# Design review: a nanobody against a DUF6664 family protein

The target, a DUF6664 family protein from Eubacteriales: MSYSKDSQDFVLNNLVKRVEELFGEIDSDIATNLLHSNEEYSKLYYRLIEIQQQYPAVQKAVDGEGGVSLNKDEHKALIEYLRVYEETDSMERLEAYFQGHADCMAYLKRISAL

The starting nanobody: QVQLVESGGGLVQAGGSLKVSCAASGRSLSSLDVAWFRQAPGKEREFVSGIYLGDVTLYADSVKGRFTISRDNTKNTVSLQMDSLKPEDTAVYYCAAREYGKRQLTAASSYDYWGQGTQVTVSS

Predicted complex (target, then binder):
Amino acid sequence: MSYSKDSQDFVLNNLVKRVEELFGEIDSDIATNLLHSNEEYSKLYYRLIEIQQQYPAVQKAVDGEGGVSLNKDEHKALIEYLRVYEETDSMERLEAYFQGHADCMAYLKRISAL
Amino acid sequence: QVQLVESGGGLVQAGGSLKVSCAASGRSLSSLDVAWFRQAPGKEREFVSGIYLGDVTLYADSVKGRFTISRDNTKNTVSLQMDSLKPEDTAVYYCAAREYGKRQLTAASSYDYWGQGTQVTVSS
Repeated sequence: MSYSKDSQDFVLNNLVKRVEELFGEIDSDIATNLLHSNEEYSKLYYRLIEIQQQYPAVQKAVDGEGGVSLNKDEHKALIEYLRVYEETDSMERLEAYFQGHADCMAYLKRISAL
Repeated sequence: QVQLVESGGGLVQAGGSLKVSCAASGRSLSSLDVAWFRQAPGKEREFVSGIYLGDVTLYADSVKGRFTISRDNTKNTVSLQMDSLKPEDTAVYYCAAREYGKRQLTAASSYDYWGQGTQVTVSS
């Protein structure tokens, strides 16, 4: 016996909406887990903060409010910021991808579908 | 939907101390970036202090060494302890919050949730 497609669509749509409403917490938990468990990620994350604290002109440039002038050292620091940001973002996306697989496996086991 | 309510404002003499607190409902502040902004009469709203993922804290140069931001996850509050207050600290203080992942740290436009503000007045 199979359930109607309309019933399955209704249940799925409600679940998706609930996940979307809570995704900010899921996203933050992924970053928190990396911060705790991955030394490379942790160093890069704190480097992003450190760059903006050391170079107020870079902080202003990233904020996007008003005009800024960057000397050679500040420009180099901005380039480092952008590279480090991209790397941490990539690590977070990879972690989220695998977390989705792990969550699916855990769910299937909970409902005895494995 | 996050709702933020500030408290603890008041009148204090120069050199004194005051603590303002921001309570949240609808969402845990531990999963959000939280910042204090202030706006003095006739001036633009300016960043004061923020607390970010990993309990990283940031302060505007004008308040470094005098103000301390902290988070209490059990009460779902963020507080700003203000010591050595000066007349120029007189302003309405706003609590603001945003989702993790934004590049900007101090830009008011990058914060999505705002409280109604609490008045801090420092008499000379």

The site was largely helical. The binder's CDR1 met target G24 and E25, CDR2 lay against A31, Y45, Y46, I49 and Q53, and CDR3 reached from Y41 and E92 across Y85 to D63. Numbering is sequential along each chain, rather than by an antibody scheme. Every structure and binding outcome here was computed, not measured.

## CDR2 and neighbouring CDR1

Swapped into the starting design, G54L severely impaired predicted binding. The binder's glycine had only grazed target L35 and Y46, and with leucine no reliable pose emerged. Crowding was a plausible cause, and the starting design remained the current lead.

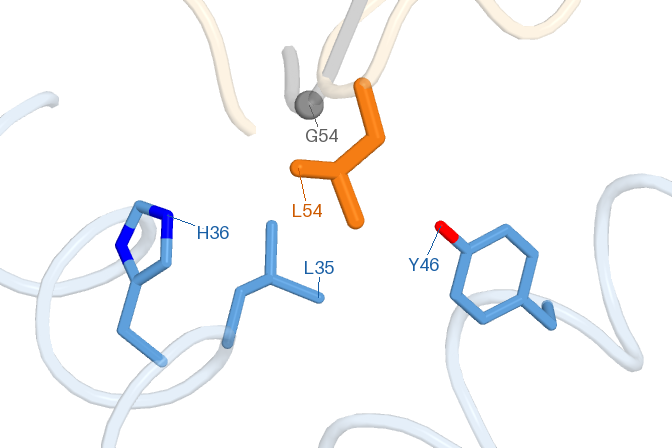
G54L with target L35, H36 and Y46, showing the old side chain in gray, the new one in orange and target residues in blue. Only one of the repeated predictions is pictured each time, with dashes for its possible hydrogen bonds; the description keeps to bonds found in a majority of the models.

The verdict on S28G/L58K was essentially unchanged predicted binding. Binder position 28 gave up a marginal contact with target E25, while K58 traded leucine's packing against target Q53 for a hydrogen bond to Q59. Small gains and losses elsewhere may have cancelled, and neither substitution was kept.

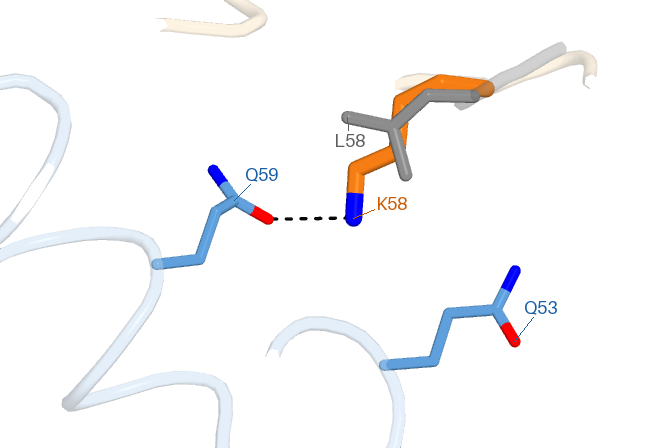
L58K with target Q53 and Q59.

L58F on the target gave a predicted improvement. The phenylalanine retained contact with target Q53 and extended to Q59, which also gained a hydrogen bond from binder T106. A broad ring can lie along glutamine side chains, which may explain the gain. This design became the current lead.

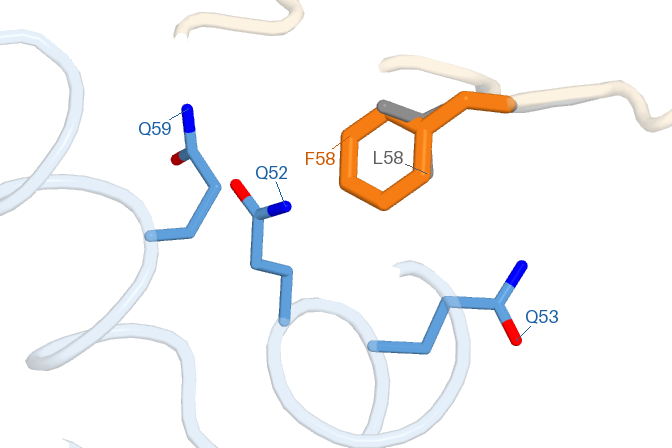
L58F with target Q52, Q53 and Q59.

Introduced into the current lead, Y52I did not appreciably alter predicted binding. Both side chains only brushed target Y45, suggesting that this binder position contributed little directly. It was not carried forward.

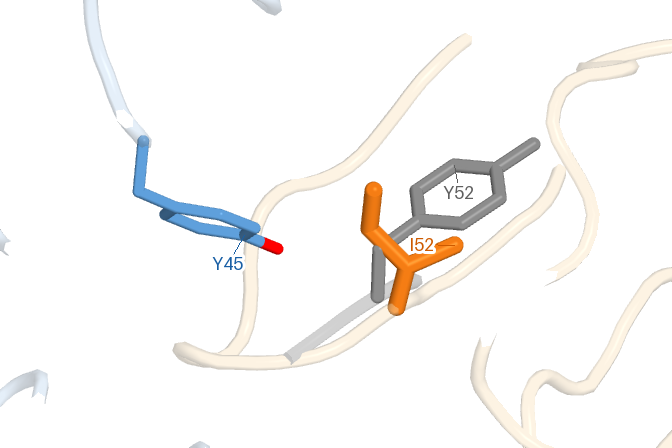
Y52I with target Y45.

For S31Y/L53F, the computed verdict was reduced binding. Binder L53 had nestled against target A31, T32, L35 and Y45, with a backbone hydrogen bond to Y45. The pose shifted, leaving F53 with only L35 and Y31 faintly touching target H36, while binder R27 lost its salt bridge to E25. The pair was dropped, with their separate effects unresolved.

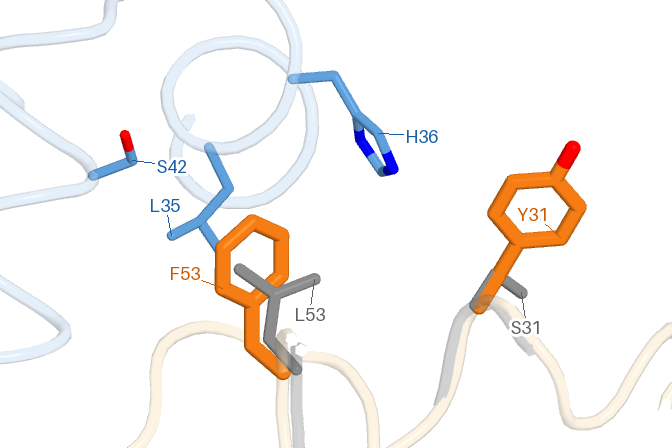
S31Y/L53F with target L35, H36 and S42, the old binder laid onto the new pose.

## CDR3 and the flanking loops

R103F brought a predicted improvement. The arginine had rested against target Y85 and made a backbone hydrogen bond to Y81. Phenylalanine lacked that bond but contacted both V62 and Y85, and binder K102 gained packing against Y45 and L48. A nonpolar side chain probably suited this valine and tyrosine surface better than a charged one. R103F joined the current lead.

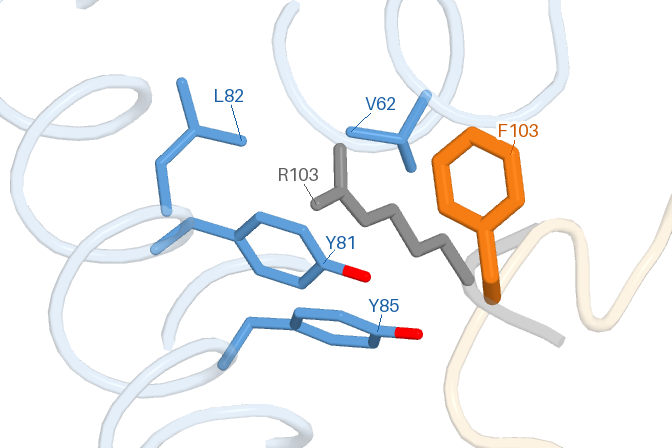
R103F with target V62, Y81, L82 and Y85.

Swapped into the current lead, F58L/Y100D impaired predicted binding. Binder Y100 had contacted target D27, S28, A31 and E92, hydrogen bonding to E92, whereas aspartate made only a hydrogen bond to S28. L58 also lost most of phenylalanine's packing. A negative charge near target D27 and E92 was probably unwelcome, although the pairing left the cause uncertain. Neither was retained.

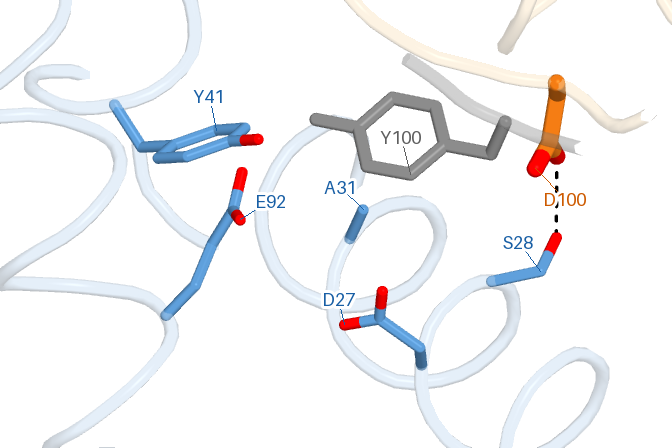
Y100D with target D27, S28, A31, Y41 and E92.

The verdict on S31Y alone was unchanged predicted binding. Tyrosine lay against target E25, which serine had scarcely reached, but binder R27 lost packing there and backbone hydrogen bonds to Y45 and Y81 disappeared. It was not kept, and its neutrality pointed to L53F as the likelier problem in the earlier pair.

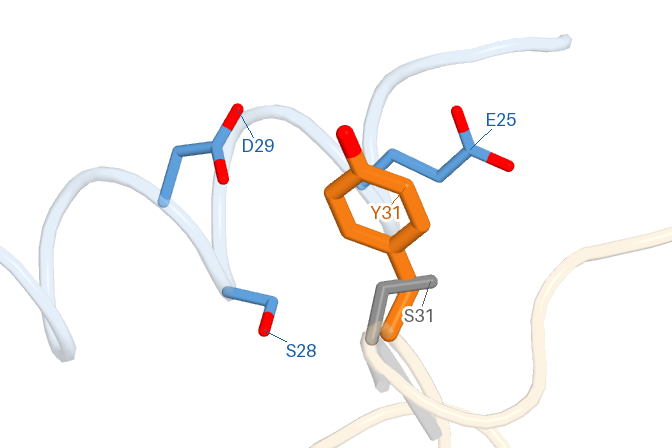
S31Y with target E25, S28 and D29.

## The CDR2 face

Y52N/L53Y on the target meant a large predicted impairment. No dependable pose was found, so there were no new contacts to read. Binder Y52 had been peripheral while L53 sat among target A31, T32, L35 and Y45, making the bulkier Y53 the stronger suspect. The pair was discarded.

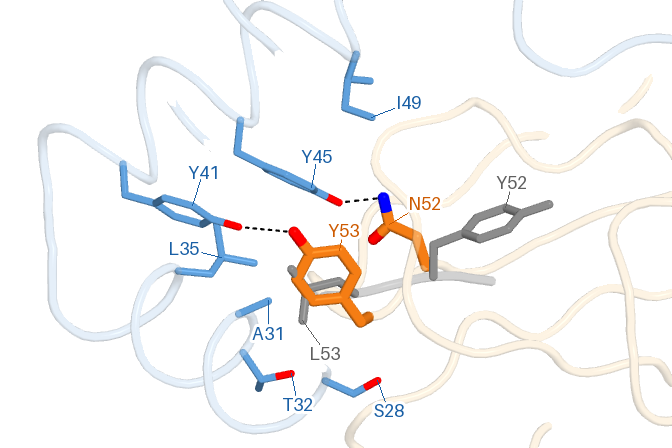
Y52N/L53Y with target S28, A31, T32, L35, Y41, Y45 and I49.

Placed in the current lead, G54A/F58L left predicted binding about the same. Alanine made contact with target L35 and H36, while L58 kept Q53 but lost I49, Q52 and Q59. The added methyl group may have offset the lost ring, though neither substitution was isolated here. The lead kept G54 and F58.

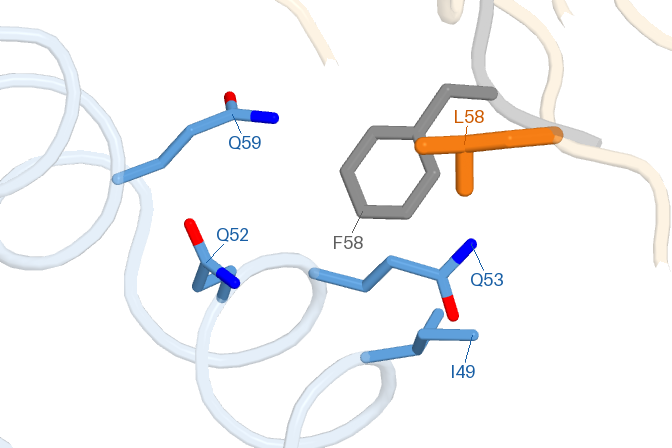
F58L with target I49, Q52, Q53 and Q59.

## CDR3 near target D63

The verdict on F103I/T106R was improved predicted binding. Binder T106 had hydrogen bonded to target Q59 and D63. Arginine lay along both, formed a salt bridge and a backbone hydrogen bond with D63, and hydrogen bonded to Q52. I103 kept Y85 but lost V62, while the backbones of binder Q104 and L105 gained bonds to V62 and D63. Charge pairing was an attractive explanation, but the credit belonged to the pair, and both entered the current lead.

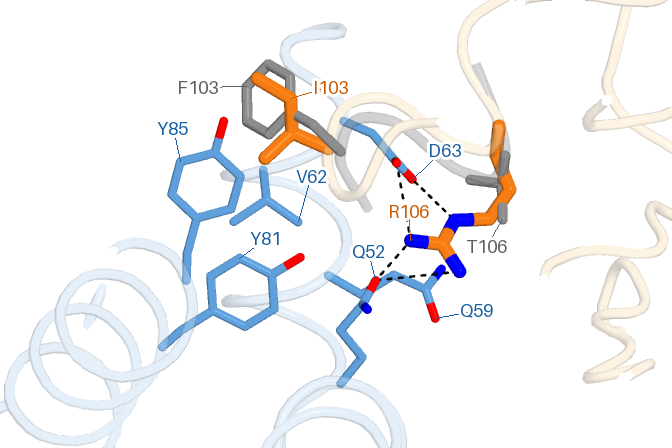
F103I/T106R with target Q52, Q59, V62, D63, Y81 and Y85.

## The surface around target A31, Y45 and E92

L53W produced a large predicted impairment and was rejected. Tryptophan kept the packing and backbone hydrogen bond with target Y45 but exchanged A31 and T32 for S28 and L35. The large ring probably could not settle where leucine had.

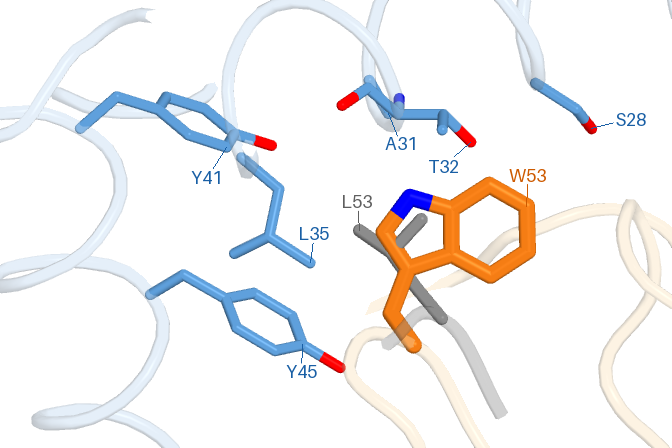
L53W with target S28, A31, T32, L35, Y41 and Y45.

Swapped into the current lead, Y100H did not noticeably change predicted binding. Histidine gave up tyrosine's contact with target A31 and hydrogen bonds to Y41 and E92, instead resting against and bonding to target S28. Binder K102 also lost its salt bridge to D89. The tyrosine's bonds thus appeared replaceable, though Y100 stayed.

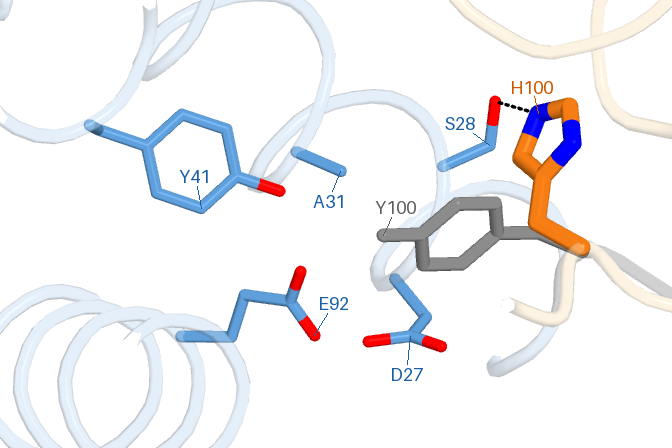
Y100H with target D27, S28, A31, Y41 and E92.

For L53F alone, the verdict was sharply reduced predicted binding. Phenylalanine preserved leucine's contacts and added target L35, so the contacts did not explain the loss. Together with the other aromatic variants, it suggested a shape better matched by leucine, which remained.

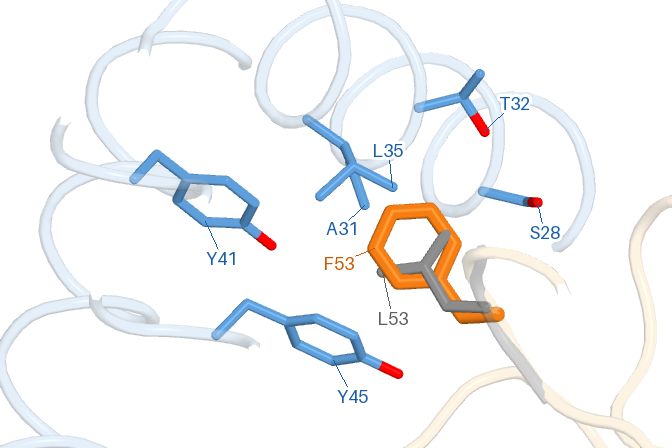
L53F with target S28, A31, T32, L35, Y41 and Y45.

Y100A on the target gave a predicted impairment and was not kept. Alanine lost tyrosine's interactions with target A31, Y41 and E92, leaving a backbone hydrogen bond to target S28. Since histidine had been tolerated, a ring able to pack and hydrogen bond seemed to be what mattered.

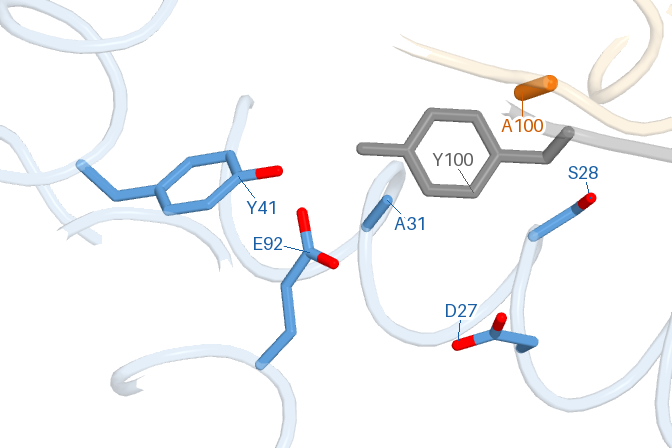
Y100A with target D27, S28, A31, Y41 and E92.

Introduced into the current lead, K102R weakened predicted binding. Arginine retained lysine's packing against target L48 and Y85, its backbone bond to Y81 and its salt bridges to D89 and E92, and added a hydrogen bond to T88. The contacts offered no explanation, although the broader guanidinium group may have fitted less comfortably. Lysine stayed.

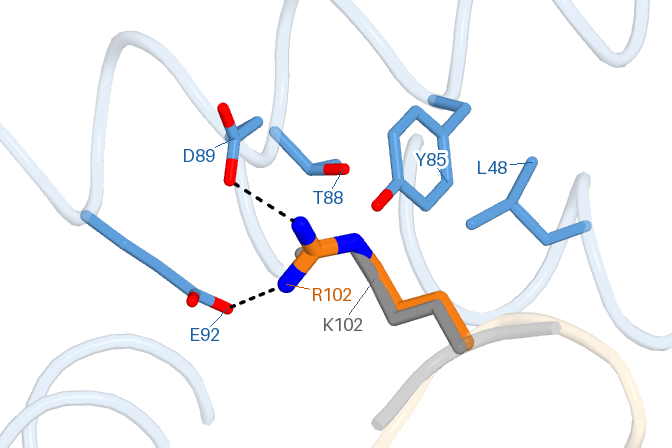
K102R with target L48, Y85, T88, D89 and E92.

## CDR2 near target L35 and Y46

The verdict on G54H/V56F was greatly reduced predicted binding. Where glycine had made little contact, histidine pressed against target L35 and H36 and hydrogen bonded to H36 and Y46. However, F56 lost valine's contact with Y46, and binder L53 lost T32 and its backbone bond to Y45. The added bulk may have displaced the loop, though either substitution could have been responsible. Both were dropped.

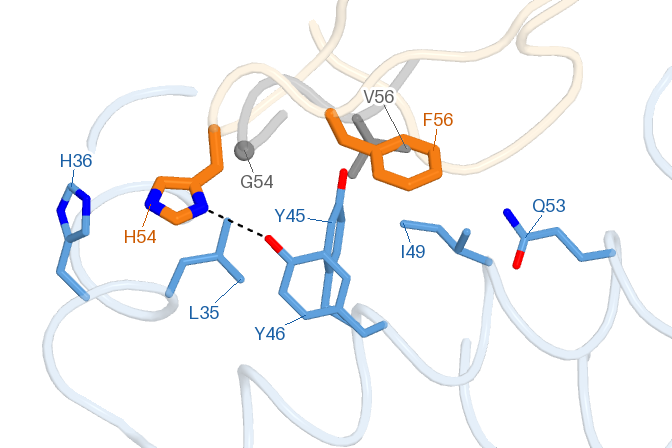
G54H/V56F with target L35, H36, Y45, Y46, I49 and Q53.

## What the target wants

The best design carried L58F, R103I and T106R. It had a confidently modelled interface and was predicted to bind far better than the start.

Its sequence: QVQLVESGGGLVQAGGSLKVSCAASGRSLSSLDVAWFRQAPGKEREFVSGIYLGDVTFYADSVKGRFTISRDNTKNTVSLQMDSLKPEDTAVYYCAAREYGKIQLRAASSYDYWGQGTQVTVSS

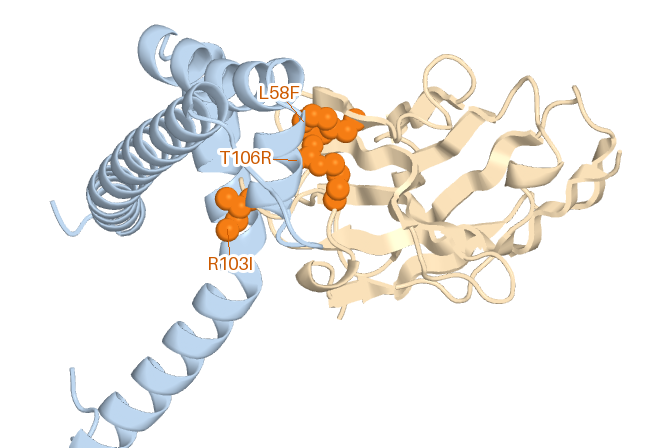
The final complex, with the target in pale blue, the binder in pale orange and side chains that differ from the start as orange spheres.

In CDR2, the predictions favored a compact face: leucine at 53 against target A31, T32 and Y45, and glycine or possibly alanine at 54. V56 covered Y46 and I49 but was never varied alone. Phenylalanine at 58 helped when introduced, although it finally contacted only I49. In CDR1, the untested R27 paired with target E25.

In CDR3, they favored tyrosine or histidine at 100, lysine at 102 for target D89 and E92, and a nonpolar residue at 103 against Y85. Arginine at 106, tested only alongside I103, complemented target D63, with the backbones of binder Q104 and L105 bonding to V62 and D63.

The predictions argued against aromatics at 53, bulk at 54, alanine or probably aspartate at 100, and arginine at 102. Extra contacts did not guarantee stronger predicted binding, so fit appeared to matter as much as chemistry.